Side-chain edits in a nanobody against a phage XkdN-like protein

The target was a phage XkdN-like protein from Negativicutes, or possibly one domain of it: MNLAEALLAADAGKVMKKATKDFEVKRLSGIIGEPFLLHLCQIPSRRVREIQDGAVKFDRNNKPVGADTYKLQIMLLVDGITNKDFDNREVLKHYGAGTRKDLFEKLFNAGEIADIAEQITELCGFGGEQGAAKVEEVKN

The starting binder was a nanobody of 116 residues: QVQLVESGGGLVRTGGSLRLSCAASGSDVVLGSMKWYRQAPGLQREWIATISASGETDYASSVEGRFTGSRENEETVYLYLNNLEPEDTAVYYCEVRDLLYMATYWGQGTQVTVSS

A model of the two together, with the target as the first chain:
């Protein structure tokens, strides 16, 4: 069976299914007395690229000189967290937040933002066990 | 780019302890979890611990209860190896991922040798 035939026989829903996972923010779980679970989802590849591009810093000569670490991380959270609870207007008002982004900035500390962003990138196919295996094969 | 330097390995007797350290250096990088692996002669590299950016830890079942990871800061982690056995003899590696460029970096490793 060639690749085209295999793709035609496959269930498109299974082939195109986005990766998801739940992630517990343990500090917040302790505060509220219940598991504080984020529903994380793979971000579309083009959108990940847009987020990365938007985080690039430029000097006065319009040359790239680095990255805005926080902007990269927080924008990954905004697109990769799917819980509808964070769009609830009463929740936003209670925390003095105007947007989901603003709410996340108020809810999570810097280490948590970094951890969540990393989990989202893993769902997008970066890093993890497959990355380690590839590096080993290239080295030898 | 990022350079990783592991240290703290050595020769110890069965039942002994060591502290390994891993220090990352580099500019303009967004460091995620730092992970520990080990590789015994003739075997494949084995994941043993993950220390997240916030300091949360996870361990392989083979070392849980004996090894403890901690994170001093964004660039430095430790792995405390306790109740060492000859089977723990290996080169221990640190690994980190840069979230901006989606690149994985490894150190050169530090040798741990556990004698009977």
């Amino acid at each position: 069976m060639n690749l085209a035939e295999a793709l035609l026989a496959a269930d498109a829903g299974k082939v195109m299914k986005k990766a998801t996972k739940d992630f517990e923010v343990k500090r917040l779980s302790g505060i509220i007395g219940e598991p504080f679970l984020l529903h994380l989802c793979q971000i579309p590849s083009r959108r990940v690229r847009e987020i990365q591009d938007g985080a690039v810093k430029f000097d006065r000569n319009n040359k790239p000189v680095g990255a805005d670490t926080y902007k990269l991380q927080i924008m990954l959270l905004v697109d990769g967290i799917t819980n509808k609870d964070f769009d609830n207007r009463e929740v936003l008002k209670h925390y003095g937040a105007g947007t989901r982004k603003d709410l996340f900035e108020k809810l999570f500390n810097a280490g948590e933002i970094a951890d969540i962003a990393e989990q989202i990138t893993e769902l997008c196919g970066f890093g993890g066990e497959q990355g380690a295996a590839k590096v080993e094969e290239v080295k030898n | 780019q990022v350079q990783l330097v592991e240290s703290g390995g050595g020769l110890v007797r069965t039942g002994g302890s060591l502290r390994l350290s891993c220090a990352a250096s580099g500019s303009d990088v967004v460091l995620g979890s730092m992970k520990w692996y080990r590789q015994a002669p003739g075997l494949q590299r084995e994941w043993i611990a993950t220390i997240s950016a916030s300091g949360e830890t996870d361990y392989a079942s083979s070392v849980e209860g004996r090894f403890t990871g901690s994170r001093e800061n964004e660039e430095t982690v430790y792995l405390y190896l306790n109740n060492l056995e000859p089977e723990d003899t290996a080169v221990y590696y640190c690994e980190v991922r840069d979230l901006l460029y989606m690149a994985t970096y490894w150190g050169q490793g530090t040798q741990v040798t556990v004698s009977s």

The site on the target included an acidic helix carrying Asp115, Glu118, Thr121, Glu122 and Phe126. It also took in a short strand from Val65 to Ala67 and the following helix, with Thr69, Leu72 and Gln73. Every structure and binding effect described here was computed rather than measured.

Each mutant was built on and compared with the best design so far, called the template. Residues are numbered sequentially along each chain, not by an antibody scheme, and CDR1, CDR2 and CDR3 are the nanobody's recognition loops.

The first mutant changed Asp28 to Asn and Lys35 to Asn, both in CDR1, and was predicted to be about as good a binder as the template. Neither design could be placed reliably on the target, so there were no contacts to compare. The edits were dropped.

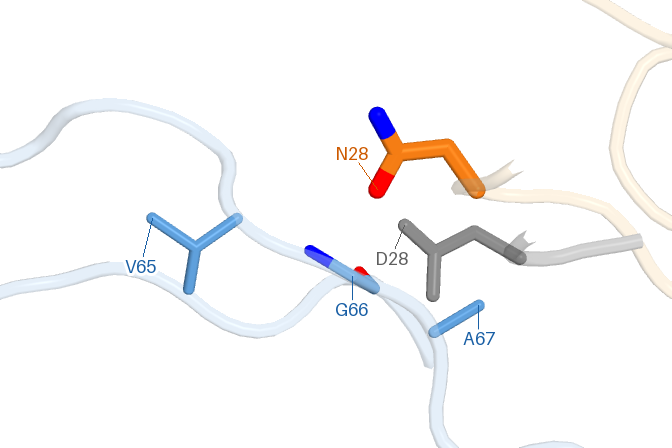
Asp28 to Asn is shown with the old side chain gray, the new one orange, and target Val65, Gly66 and Ala67 blue. In every panel, a dashed line is a polar contact in that particular model; some don't hold up in repeat predictions, and the text doesn't count them.

When Asp28 was changed to His, the predicted grip neither tightened nor loosened appreciably. Trading the acid for a polar ring left the binding arrangement uncertain, and the starting design remained the template.

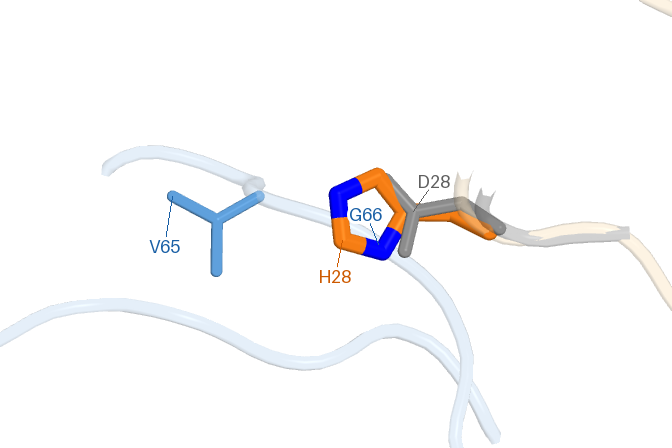
Asp28 to His is shown with target Val65 and Gly66.

With Asp28 to Trp in CDR1 and Ser52 to Arg in CDR2, the binder was predicted to outbind the template. It now took up a defined position, with Trp28 lying against target Pro64, Val65 and Gly66, and Arg52 against target Asp115. A nonpolar ring plausibly suited the proline and valine, and a positive charge the acidic helix, although no salt bridge was modelled for Arg52. Neither edit could be credited alone, and both passed into the new template.

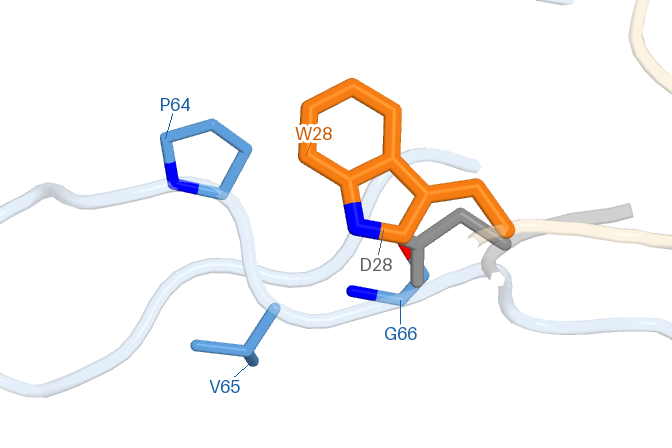
Asp28 to Trp is shown with target Pro64, Val65 and Gly66, the old binder overlaid on the new pose.

The mutant with Ser33 to Gln in CDR1 and Arg97 to Gln in CDR3 was computed to be a far worse binder than the template. Ser33 had hydrogen-bonded to target Glu118 through both backbone and side chain. Arg97 had formed salt bridges with target Glu118 and Glu122, plus hydrogen bonds to Thr121 and nearby backbone. The mutant had no dependable placement, perhaps because both attachments to Glu118 were disturbed together, and it was discarded.

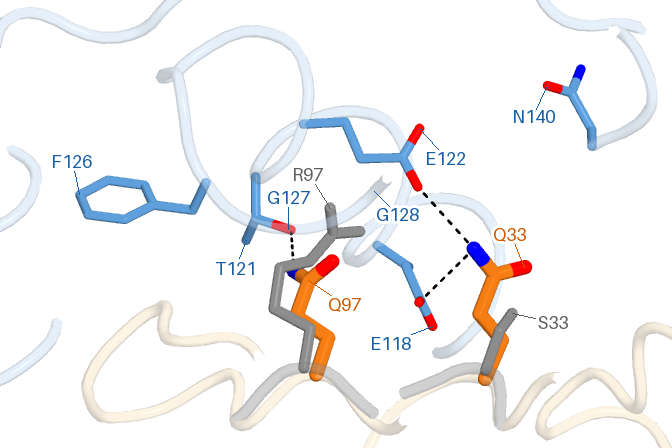
Arg97 to Gln and Ser33 to Gln are shown with target residues including Glu118, Thr121, Glu122 and Phe126.

Changing Ser54 to Met in CDR2 loosened the predicted grip. The serine had sat against target Gly111 while its backbone and hydroxyl hydrogen-bonded to target Asp115. Methionine is longer and lacks a hydroxyl, which may be why the binder no longer settled on the site. The template kept its serine.

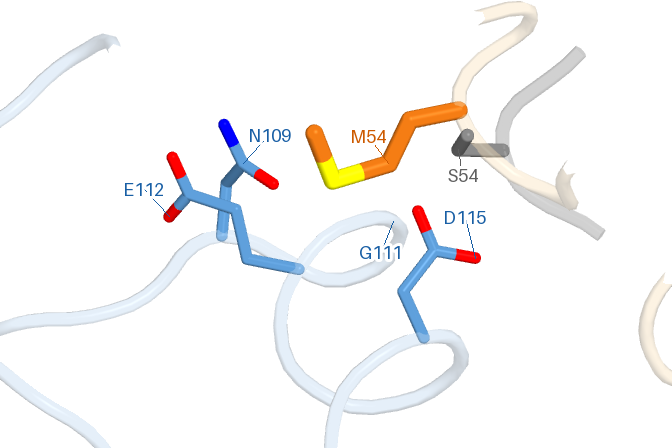
Ser54 to Met is shown with target Asn109, Gly111, Glu112 and Asp115.

With Ser54 to Trp and, in CDR3, Glu95 to His, the binder was predicted to underperform the template. Its position on the target became uncertain. Glu95 had made no consistent contact, so a bulky ring in the serine's place was the likelier cause, though the pair did not isolate it. Neither edit was kept.

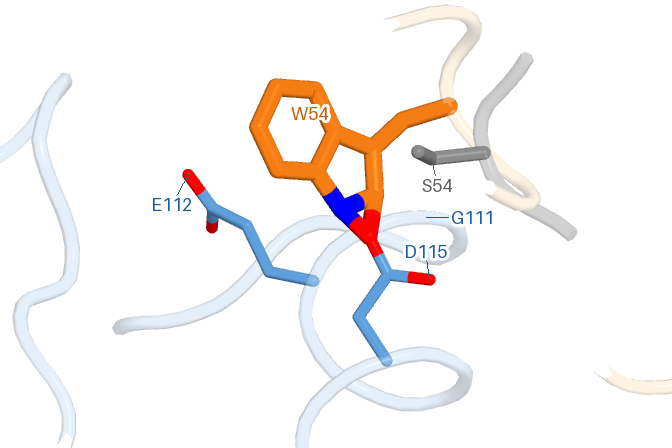
Ser54 to Trp is shown with target Gly111, Glu112 and Asp115.

The Ser54 to Asp mutant was modelled as a far worse binder than the template, and no reliable complex emerged. Aspartate is fairly small, so charge was probably the trouble: it replaced a hydrogen-bond donor with a carboxylate facing that of target Asp115. The template stood.

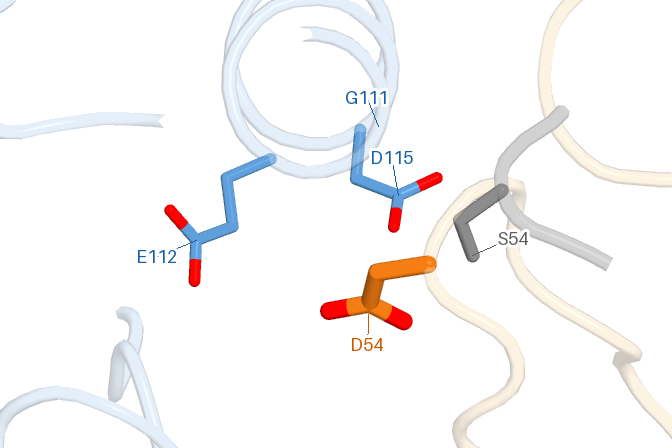
Ser54 to Asp is shown with target Gly111, Glu112 and Asp115.

After Ser33 to His, the computed grip loosened and the binder lost its defined placement. The larger ring presumably could not reproduce the small hydroxyl's hydrogen bond to target Glu118. As a single edit, this showed that Ser33 mattered in its own right, and the serine stayed.

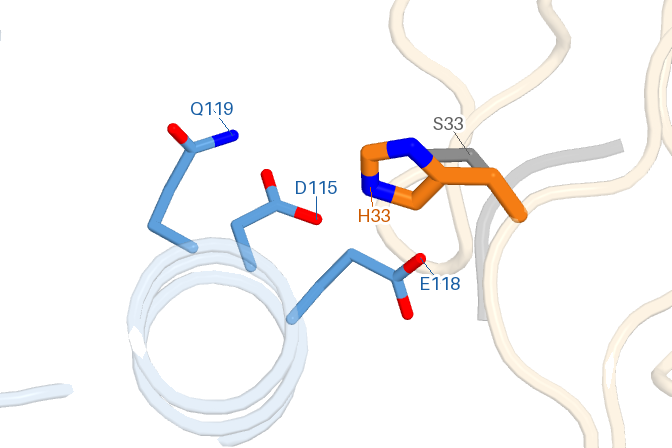
Ser33 to His is shown with target Asp115, Glu118 and Gln119.

With Leu99 to Lys in CDR3, the binder was predicted to fall far short of the template. Leucine had rested against target Glu118 and Thr121. A lysine might seem a natural partner for that glutamate, but the mutant gave no trustworthy arrangement and was dropped. One possible reason is that burying a charge is costly unless it meets its partner at a suitable distance and angle.

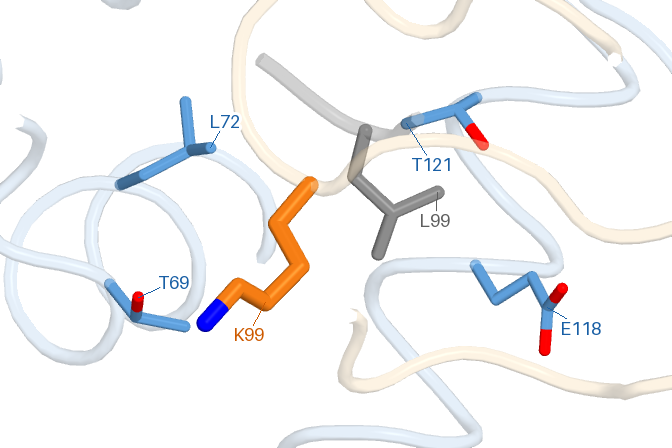
Leu99 to Lys is shown with target Thr69, Leu72, Glu118 and Thr121.

Combining Val30 to Ile in CDR1 with Leu99 to Ser gave a worse predicted binder than the template. Val30 had nestled against target Thr69 and Leu72, whereas the mutant's contacts could not be determined. Isoleucine may have crowded that spot, or serine may have been too short to reach target Glu118. Both edits were set aside.

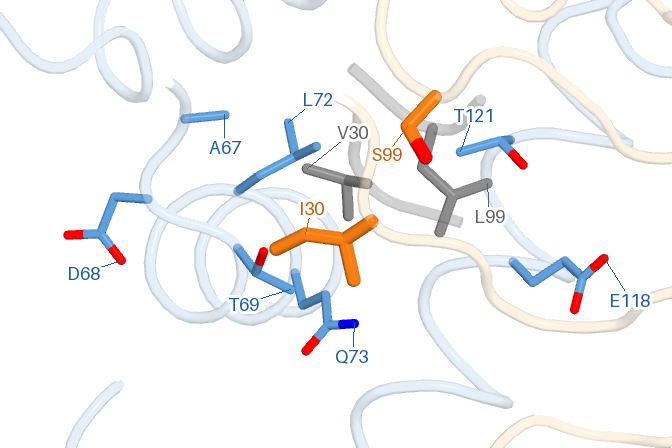
Val30 to Ile and Leu99 to Ser are overlaid on the earlier design's pose, with target residues including Thr69, Leu72, Glu118 and Thr121.

Changing Trp28 to Ile tightened the predicted grip greatly. Isoleucine touched the same target residues, Pro64, Val65 and Gly66, but the binder shifted. Its Met102 gained packing against target Cys124 and a backbone hydrogen bond with target Gly127, which Arg97 no longer touched, while its Thr104 paired backbones with target Gln130. A compact, branched side chain may have fitted the strand better and so let CDR3 settle. This mutant became the template.

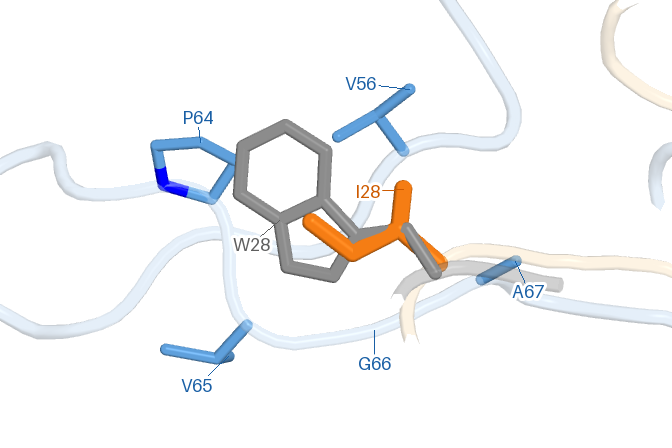
Trp28 to Ile is shown with target Val56 and Pro64 through Ala67.

With Val30 to Gly and, in CDR3, Ala103 to Glu, the binder was predicted to underperform the template by a wide margin. Gly30 made a backbone hydrogen bond to target Thr69 but gave up valine's packing on Thr69 and Leu72. Ala103 had only grazed target Phe126 and Gln130, and Glu103 found no lasting partner. The binder moved, gaining contacts with target Ala67 and Glu136 while losing some with Pro64, Thr121 and Phe126. Lost packing, added negative charge near an acidic site, or both could have been responsible. The template was unchanged.

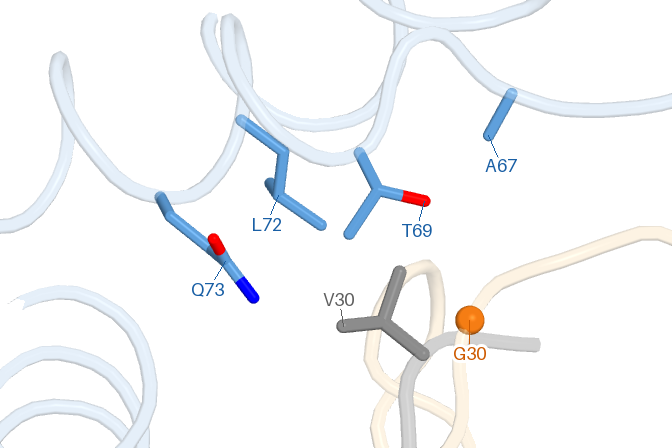
Val30 to Gly is shown with target Ala67, Thr69, Leu72 and Gln73.

The mutant carrying Val30 to Thr and Arg97 to Ser was computed to be a far worse binder than the template, with no clear placement. Threonine brought a hydroxyl to a position that had packed on target Leu72, while serine was unlikely to replace arginine's salt bridge to target Glu122 or its contact with Phe126. Either could have hurt, and neither was kept.

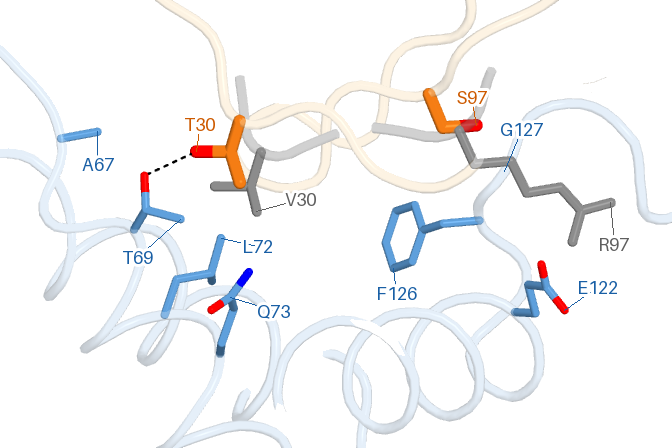
Val30 to Thr and Arg97 to Ser are shown with target residues including Thr69, Leu72, Glu122 and Phe126.

After Arg52 to His and Arg97 to Ile, the predicted grip loosened. His52 merely brushed target Asp115, where arginine had packed. Ile97 lay against target Glu118 and Phe126, without the salt bridge to Glu122. The binder's Leu99 picked up target Ala117, but CDR3 lost its backbone bonds to target Gly127 and Gln130 and its packing on Gln130. The cost could not be divided between the edits, and both were dropped.

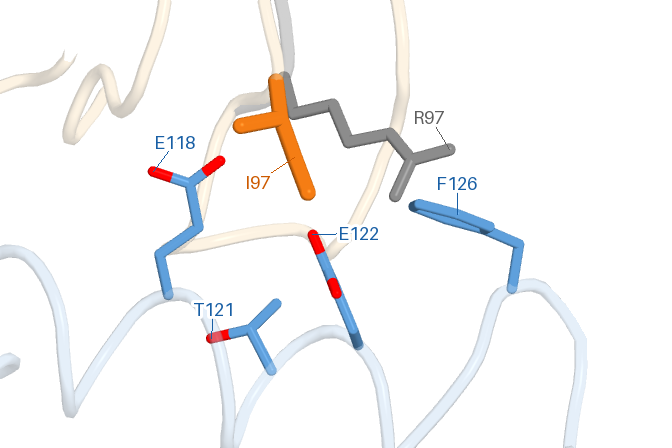
Arg97 to Ile is shown with target Glu118, Thr121, Glu122 and Phe126.

With Ile28 to Tyr, the binder was predicted to bind far more weakly than the template. Tyrosine did not hold on to target Pro64, Val65 and Gly66. In the shifted complex, the binder's Leu100 reached target Ala67, but the backbone bonds to target Gly127 and Gln130 were gone. Like tryptophan, this ring seemed to suit the patch less well than isoleucine, which stayed.

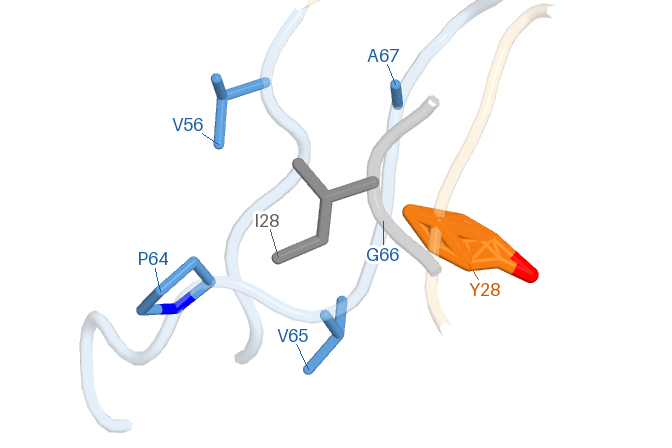
Ile28 to Tyr is shown with target Val56 and Pro64 through Ala67.

The mutant with Arg97 to Trp and Leu99 to Gln was predicted to be a better binder than the template. Trp97 gave up the salt bridge but spread across target Glu118, Thr121, Glu122 and Phe126, hydrogen-bonding to Thr121. Where leucine had only packed, Gln99 hydrogen-bonded to target Gln73, Glu118 and the backbone of Ala114. The binder shifted, losing its backbone bonds to target Gly127 and Gln130 and the contact of its Met102 with target Phe126. Broad packing and neutral hydrogen-bond donors apparently outweighed those losses. The edits entered the template together, their separate shares unknown.

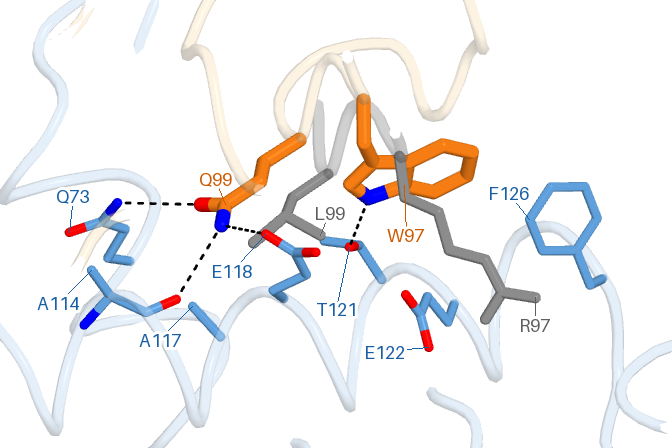
Leu99 to Gln and Arg97 to Trp are shown with target residues including Gln73, Ala114, Glu118, Thr121 and Phe126.

Changing Ser27 to Gly in CDR1 and Ser54 to Glu loosened the predicted grip sharply. The binder moved, and Gly27 lost serine's faint contact with the target strand. Glu54 still touched target Gly111, but it lost the hydrogen bonds to Asp115 and sat near the like charge of target Glu112. Repulsion would agree with the earlier aspartate result, although the glycine may have contributed. The mutant was discarded.

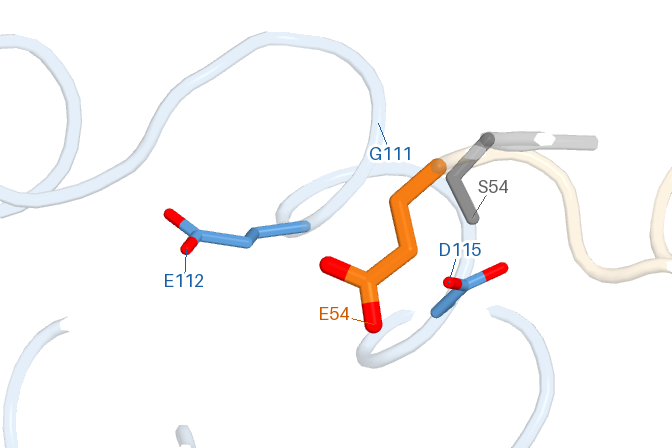
Ser54 to Glu is shown with target Gly111, Glu112 and Asp115.

The best design overall carried Asp28 to Ile, Ser52 to Arg, Arg97 to Trp and Leu99 to Gln. It was predicted to bind far better than the start, through a confidently modelled interface. Its sequence was: QVQLVESGGGLVRTGGSLRLSCAASGSIVVLGSMKWYRQAPGLQREWIATIRASGETDYASSVEGRFTGSRENEETVYLYLNNLEPEDTAVYYCEVWDQLYMATYWGQGTQVTVSS

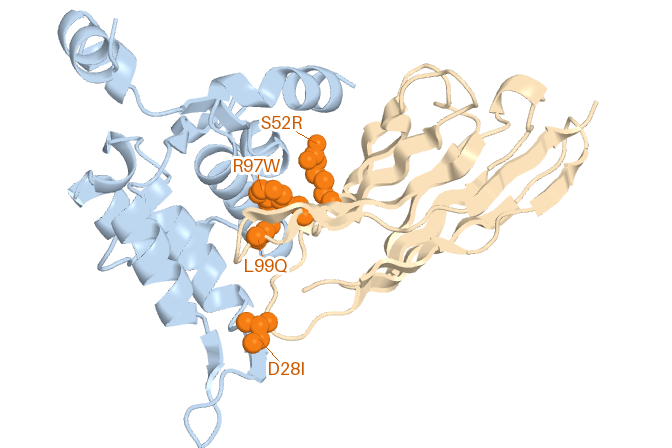
The whole final complex is shown with the target pale blue, the binder pale orange, and side chains that differ from the start as orange spheres.

Against this target, the predictions favored compact nonpolar side chains in the first part of CDR1: Ile28 on target Pro64 and Gly66, and Val30 on target Thr69 and Leu72. Along the acidic helix they favored small hydroxyl donors, Ser33 for target Glu118 and Ser54 for target Asp115, with Arg52 alongside. In CDR3 they favored a broad aromatic at 97 paired with a neutral amide at 99. The unedited Leu100 added packing on target Gln52 and Leu72, as did Met102 on target Val48, Thr121, Cys124 and Gly125. They argued against acidic or larger side chains at 54, histidine at 33, lysine at 99 and aromatic rings in place of Ile28. Replacing Val30 also looked unfavorable, though it was only ever changed alongside another edit.